# A minibinder for a hookworm receptor L-domain protein

The target is a receptor L-domain domain-containing protein from Ancylostomatidae.

Target sequence: MRLLLAYAYISLSYTMRFCEILQEKHLNTFGNCTHLVLNPFQETMNDPRLYDAIKKVERMYVFHLNNTNLTRISEAPKVTLPKDAEIFIVNNRRLKTLPNFEIENGKRLRLFIQDNPRLNTTQLLQECKRKRCPPRIVNSIQMPFCKL

Starting binder sequence: MTEQEFSRTVTDFAMQRHRNQQDIEEGDYTKEELEEKIENMEKMVEFIEKQDFDDERADRLVANLKEVIKIAKEVQKELQ

The two are predicted to dock like this:
């Protein structure tokens, strides 16, 4: 009985949240998303609700993070990119790190990661190498920032 | 237009250029679609070059657009 109550409590503290954030107003509804579709909408650059929505994301089907002042994307220890995931991360002036991405299929992705002046992409490039991403995918990832 | 609106436009055009480039590299287009992609990218170059912003991202985008247009036109020529 005691173990079942502890198990039930653990289950209640983890909540799977499937979010489709397609418009700015959806940020009023969705927070702490774990499974995410995030489409581009240009009005979210400085919206504090944006990080609240994405900070626990574990799985990204569509993820467009453009023109933000965020420093981080997700606090989850791993973020899975399923087959056919579309991940665009463009012009985020303060973004320093990517999540620890796990690619399910290195040949079936759309990645575009550019114009993030502080961003280190080393882990993603290594994951692409492990998953045998073709050159067209690797070339879509900006080179890691190298401190002199 | 504002500097912020221009920056968002540059980001949007960069994403469209990327999608077009992938479609062209993978052969994923009809003849009509390829013509439309070329025309749209040429309009993006024209729009950006008419703006009076000193923007390194915009400069890189224009260079990248021109390269993809060049490749697309070479492919288009082979279809004829």
């Amino acid at each position: 009985m005691r173990l079942l109550l502890a198990y039930a409590y653990i289950s209640l503290s983890y909540t799977m949240r499937f979010c489709e954030i397609l418009q700015e107003k959806h940020l009023n509804t969705f927070g702490n998303c774990t499974h995410l579709v995030l489409n581009p909408f240009q009005e979210t650059m400085n919206d504090p609700r944006l990080y609240d929505a994405i900070k626990k994301v574990e799985r990204m089907y569509v993820f467009h993070l453009n023109n933000t002042n965020l420093t981080r994307i997700s606090e989850a220890p791993k973020v899975t990119l399923p087959k056919d995931a579309e991940i665009f991360i463009v012009n985020n002036r303060r973004l320093k790190t990517l999540p620890n991405f796990e690619i399910e299929n290195g040949k079936r992705l759309r990645l575009f990661i550019q114009d993030n002046p502080r961003l280190n992409t080393t882990q993603l490039l290594q994951e692409c190498k492990r998953k045998r991403c073709p050159p067209r995918i690797v070339n879509s990832i900006q080179m890691p920032f190298c401190k002199l | 237009m504002t500097e912020q609106e221009f920056s968002r436009t540059v980001t949007d055009f960069a994403m469209q250029r990327h999608r077009n480039q992938q479609d062209i590299e993978e052969g994923d287009y009809t003849k009509e679609e390829l013509e439309e992609k070329i025309e749209n990218m040429e309009k993006m170059v024209e729009f950006i070059e008419k703006q009076d912003f000193d923007d390194e991202r915009a400069d890189r985008l224009v260079a990248n657009l021109k390269e993809v247009i060049k490749i697309a036109k070479e492919v288009q020529k082979e279809l004829q």

The structures and binding effects described here are computed rather than measured, and may be mistaken.

## The ends of helix 1 and the helix 3 contact

The first step tests Q4N, which is predicted to neither help nor hurt binding. The binder's Gln4, near the start of helix 1, makes no lasting contact with the target, and neither does the shorter asparagine. We stay with the starting design.

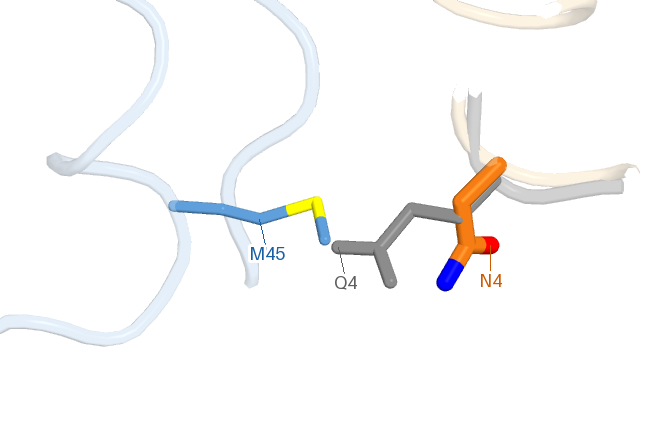
Q4N is shown with target Met45, with the old side chain in gray, the new one in orange and the target's residues in blue. Throughout, dashed lines are the polar contacts of just the one model drawn; the description keeps to bonds found in a majority of the models.

My read on the prediction for E26P is a probable loss in affinity. The binder's Glu26 rests against target Arg136 and forms a salt bridge with it. Proline has no charge to offer and tends to disrupt helices, so either effect could be responsible. The variant has no reliable bound position to inspect, and Glu26 stays.

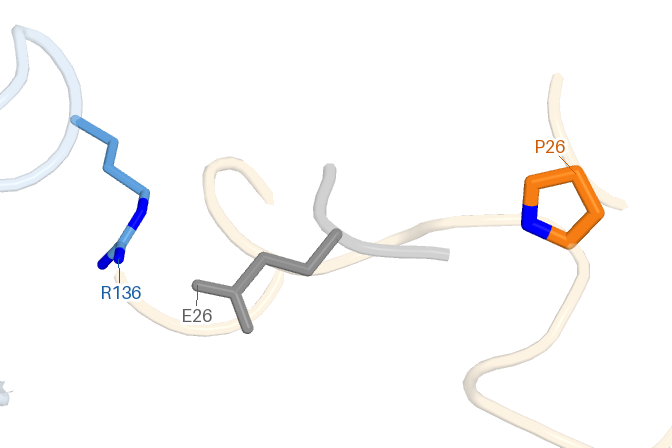
E26P is laid onto the earlier design's pose, with target Arg136.

The R57N variant is expected to associate with the target less readily than the starting design. On helix 3, the binder's Arg57 lies against target Asn91 and Asp115, pairing its charge with the aspartate. Asparagine is short and neutral, so I suspect the missing salt bridge, though the variant cannot be placed with confidence. We drop the edit.

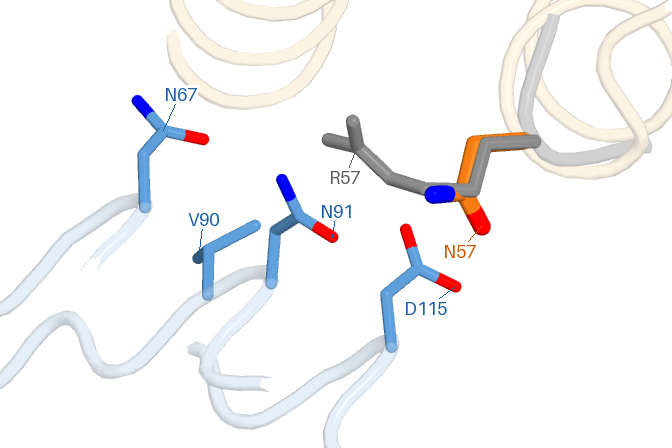
R57N is overlaid on the earlier design's pose, with target Asn67, Val90, Asn91 and Asp115.

## The strand surface around target Phe88 and Phe112

With H18F and D28E together, the binder's predicted grip is tighter than before. Its His18, on helix 1, sits against target Phe88 and Phe112 and hydrogen-bonds to the backbone of Leu111. Phenylalanine gives up that bond but covers a wider patch of the target: Phe88, Arg110, Leu111, Phe112 and Ser140. Nearby, the binder's Met15 loses touch with target Phe112.

Binder position 28 is in a loop and has no persistent target contact as either aspartate or glutamate. That makes the new ring the likelier cause, but the edits are not tested apart. Both go into the best design so far.

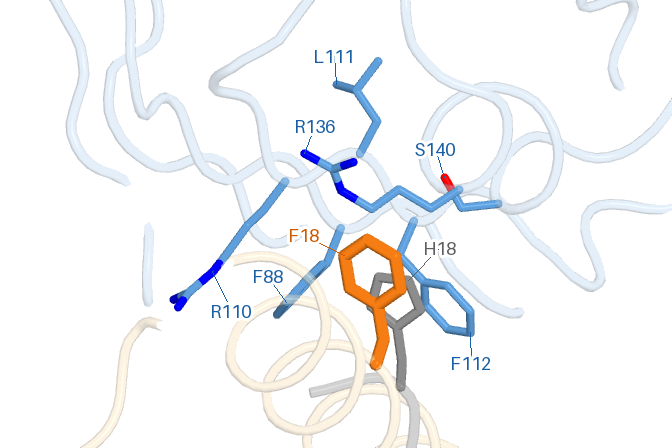
H18F is shown among target Phe88, Arg110, Leu111, Phe112, Arg136 and Ser140.

The F18L form of this new binder is modelled as gripping the target far less tightly. Where the binder's Phe18 spreads over the patch around target Phe112, the leucine variant finds no dependable pose. Leucine is hydrophobic too, which suggests that the size or flatness of the ring matters. We keep Phe18.

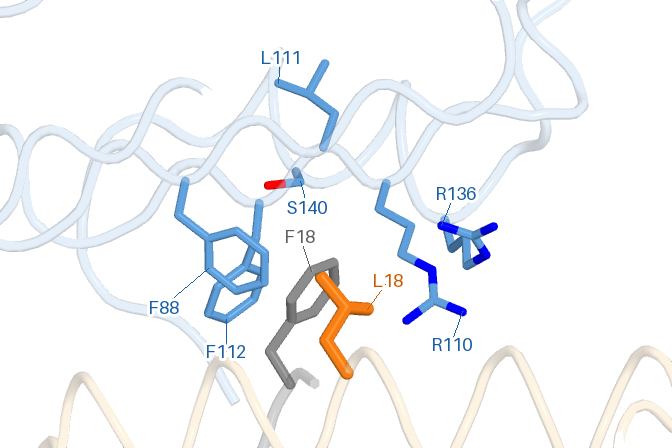
F18L is shown with target residues including Phe88, Leu111 and Phe112.

If F18Y is made instead, the binder is predicted to bind worse. Tyrosine keeps the contacts with target Phe88, Arg110, Leu111 and Phe112 and restores the hydrogen bond to the Leu111 backbone. It loses target Ser140, however, and the binder's Glu26 stops leaning on target Arg136. Keeping a ring may explain why the loss is smaller than with leucine, while the hydrogen bond may not repay the cost of taking a hydroxyl out of water. Phe18 remains.

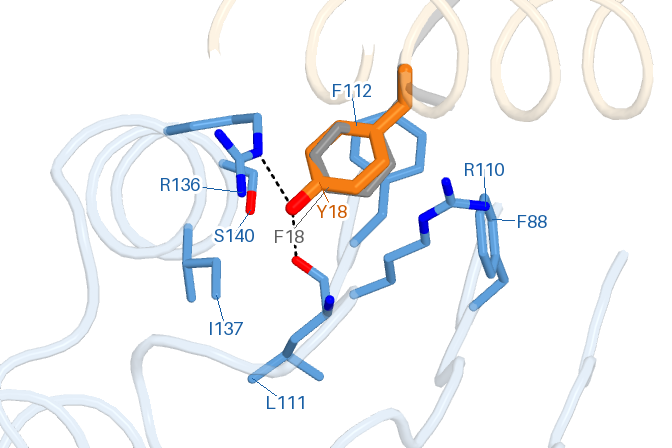
F18Y is shown with target residues including Phe88, Leu111, Phe112 and Ser140.

The next step evaluates F18K with D23W, which badly hurts computed binding. The binder trades its Phe18 ring for a flexible, charged chain, and also gives up Asp23, further along helix 1, which forms a salt bridge with target Arg110. No trustworthy pose emerges, and either edit could account for the loss. Neither is kept.

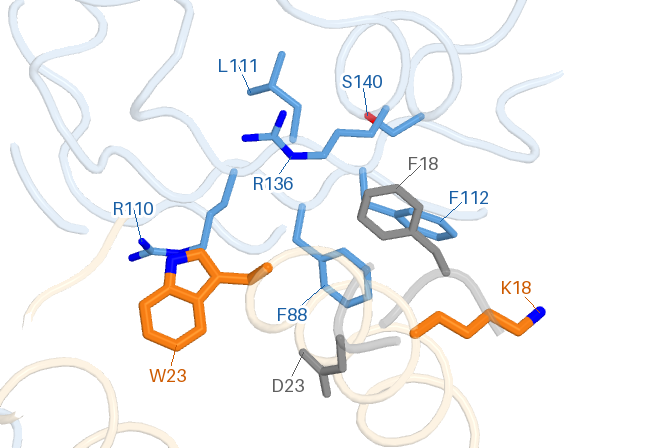
F18K and D23W are shown with target residues including Phe88, Arg110 and Phe112.

## Polar residues around the aromatic patch

I read the prediction for N64E as a probable large gain in affinity. The binder's Asn64, on helix 3, has no stable contact with the target, and glutamate only grazes target Gln114 and Met143. The clearer change is a helical turn away, where the binder's Arg60 now lies against target Gln114 and hydrogen-bonds to it. Meanwhile, binder Glu26 loses its packing against target Arg136.

Perhaps the new glutamate holds its neighbor Arg60 in a useful position, as opposite charges four residues apart on a helix can. Its direct contacts alone do not explain so large a gain. N64E joins the best design so far.

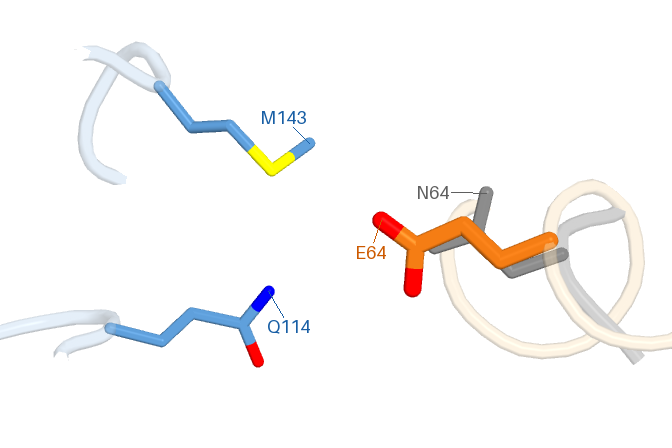
N64E is shown with target Gln114 and Met143.

The R19H variant is predicted to associate far less readily than the best design so far. On helix 1, the binder's Arg19 forms a salt bridge with target Glu86 and lies against Phe88 and Arg110, despite the latter's like charge. Histidine still touches target Glu86 and Phe88, but the salt bridge goes, as does the hydrogen bond from binder Arg60 to target Gln114. The site seems to need arginine's reach and charge, so Arg19 stays.

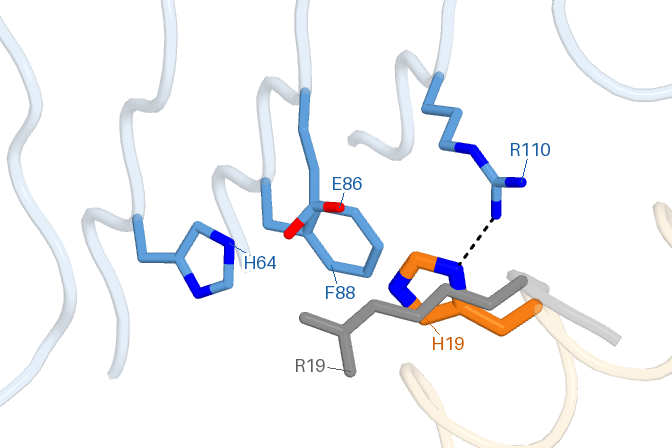
R19H is shown with target His64, Glu86, Phe88 and Arg110.

The R8Y variant's modelled grip on the target is tighter than before. Early in helix 1, the binder's Arg8 only brushes target Gln42 and Asn67, whereas tyrosine settles against Asn67. A rigid ring plausibly gives that amide a better surface to rest on than a mobile arginine does. We carry R8Y forward, alongside H18F, D28E and N64E.

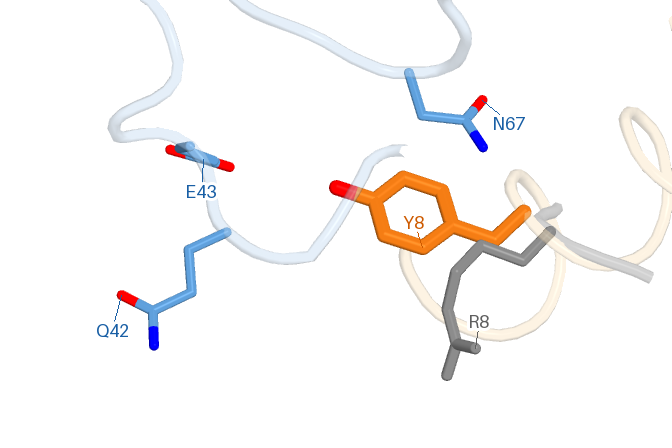
R8Y is shown with target Gln42, Glu43 and Asn67.

The D23Q form of the binder is expected to grip the target much less tightly. The salt bridge from binder Asp23 to target Arg110 gives way to a glancing contact from neutral glutamine. Here position 23 changes alone, so we have better grounds to think its negative charge matters. Asp23 is retained.

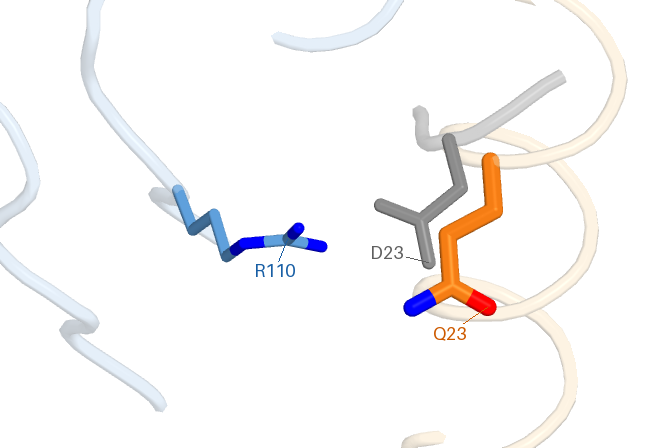
D23Q is shown with target Arg110.

## The middle of helix 1 and the target's Asp115 loop

If we make F18Q, the binder is predicted to bind far worse. In the best design so far, the binder's Phe18 contacts target Arg110, Leu111, Phe112 and Arg136, and glutamine keeps only Phe112. The effect spreads: binder Arg19 no longer rests on target Arg110, and binder Arg60 loses both its packing and its hydrogen bond with target Gln114. I infer that the ring helps seat the whole binder, and the edit is dropped.

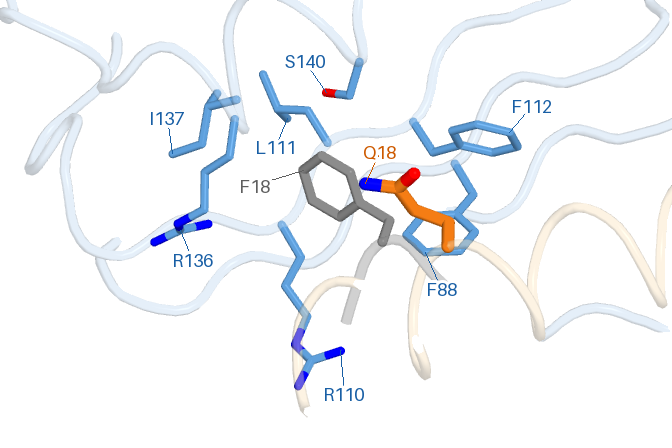
F18Q is shown with target residues including Arg110, Leu111, Phe112 and Arg136.

Binding is then evaluated for F18L with R57Q, and the pair is predicted to hurt it severely. The binder loses both the ring that meets target Phe112 and the charge that pairs with target Asp115, and its placement becomes uncertain. F18L was already very costly alone, so this says little about glutamine at binder position 57. We take neither edit.

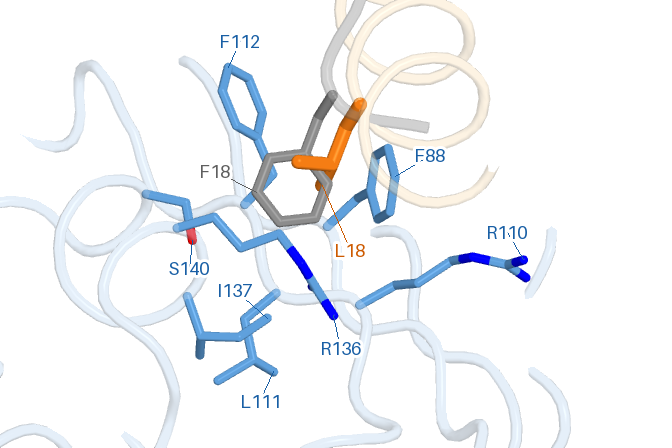
F18L is shown with target residues including Phe88, Arg110, Leu111 and Phe112.

For M15F with D23S, my read is a probable large loss in computed affinity. The binder's Met15, in the middle of helix 1, fits against target Asn66 and Phe88, where a stiffer, bulkier ring might be hard to accommodate. Serine, for its part, cannot replace binder Asp23 in the salt bridge with target Arg110. With no credible pose and no test of M15F alone, I cannot divide the blame. Both edits are discarded.

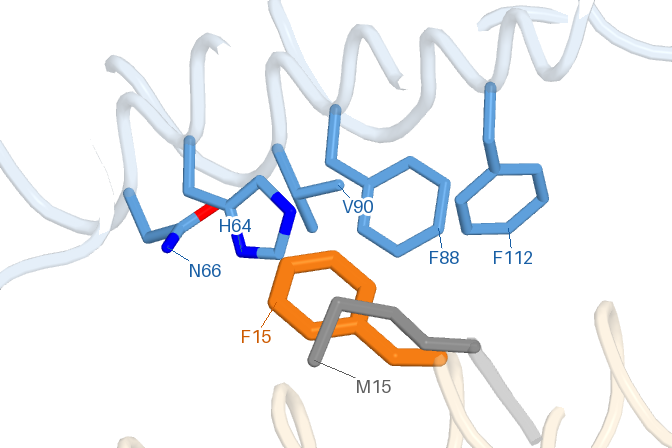
M15F is shown with target His64, Asn66, Phe88, Val90 and Phe112.

The R57I variant is computed to associate much less readily than the best design so far. Isoleucine has neither the length nor the charge that binder Arg57 brings to target Asn91 and Asp115, and no convincing bound arrangement is found. Together with R57N, this suggests that the site depends on the charge pair, which neither a small polar group nor a hydrophobic one replaces. Arg57 stays.

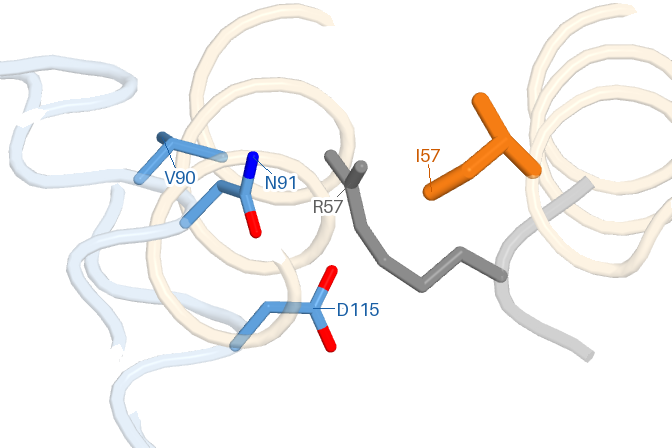
R57I is laid onto the earlier design's pose, with target Val90, Asn91 and Asp115.

## Along the binding face of helix 1

The S7Q variant's predicted grip is about as tight as before. The binder's Ser7 only skims target Asn67 and Asn91, and glutamine just reaches Asn67. There seems to be little at stake in this exchange at the edge of the interface, and we keep serine.

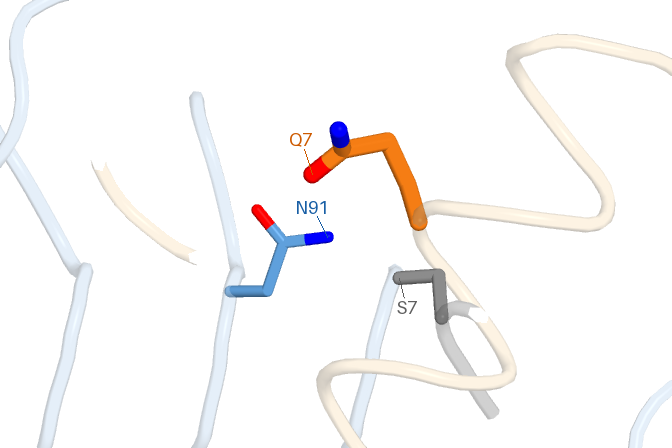
S7Q is shown with target Asn91.

The form carrying A14Y and Q22W is predicted to hold the target far less tightly. At binder position 14, tyrosine contacts target Phe112, just as alanine does. The binder's Gln22 hydrogen-bonds to the backbone of target Leu109 and lies against Arg110 and Arg136. Tryptophan loses that bond while spreading over target Leu109, Arg110, Arg136 and Ile137.

Elsewhere, binder Phe18 gains target Phe88 but loses Leu111, binder Arg19 slips off target Arg110, and binder Arg60 loses its hydrogen bond to target Gln114. The added bulk may shift the binder out of its seat, though I cannot say which edit is responsible. Neither goes forward.

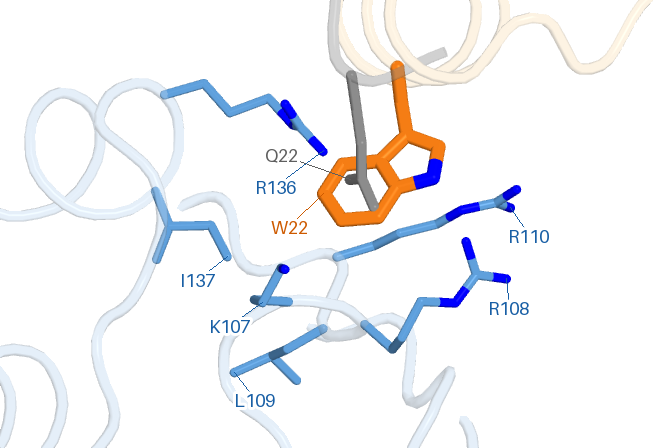
Q22W is shown with target residues including Leu109, Arg110, Arg136 and Ile137.

If R19N and R57N are made together, the binder is expected to bind far worse. Its Asn19 hydrogen-bonds to target Glu86 and Arg110 and still meets Phe88, while its Asn57 makes only faint contact with target Asp115 and Lys147. Binder Phe18 also picks up target Phe88, and binder Gln22 gains a hydrogen bond to target Arg136. Yet the salt bridges from both replaced arginines are gone, and the new contacts apparently cannot compensate, in line with the single edits at these positions. The pair is rejected.

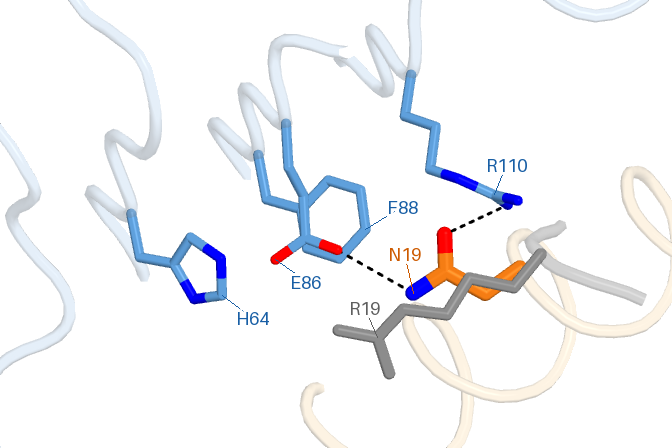
R19N is shown with target His64, Glu86, Phe88 and Arg110.

## The interface as a whole

The best design overall carries R8Y, H18F, D28E and N64E. It is predicted to bind far better than the starting design, and its interface is modelled with confidence.

Final binder sequence: MTEQEFSYTVTDFAMQRFRNQQDIEEGEYTKEELEEKIENMEKMVEFIEKQDFDDERADRLVAELKEVIKIAKEVQKELQ

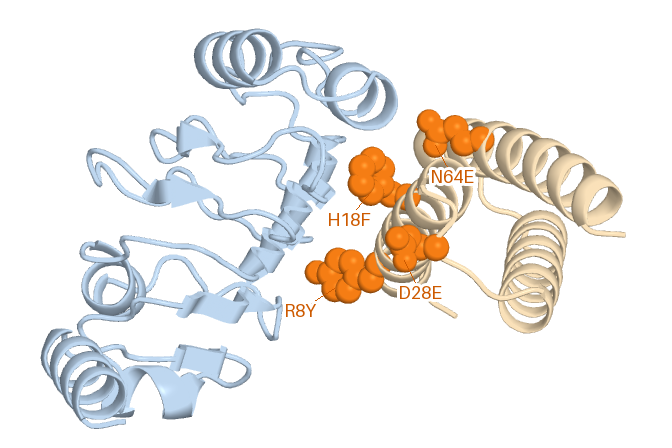
The final complex shows the target in pale blue and the binder in pale orange, with the side chains that differ from the start as orange spheres.

The predictions favor a hydrophobic ring surrounded by well-matched charges. At binder position 18, phenylalanine is the best residue tried against the target strand from Arg110 to Phe112. Around it, they favor binder Arg19 for target Glu86, binder Asp23 for target Arg110, binder Glu26 for target Arg136, and binder Arg57 for target Asp115.

At the margins, they prefer binder Tyr8 against target Asn67, and binder Glu64, which may work by steadying binder Arg60 against target Gln114 and Asp115. The binder's Thr11, Ala14, Met15, Gln22 and Glu25 complete the modelled interface, but none is tested alone.

The predictions argue against removing those paired charges, putting proline at binder position 26, or replacing binder Phe18 with an aliphatic or more polar side chain. They also disfavor large rings at binder positions 14 and 22 together. An extra hydrogen bond or a broader contact is not expected to help here if it costs a salt bridge or disturbs the phenylalanine's fit.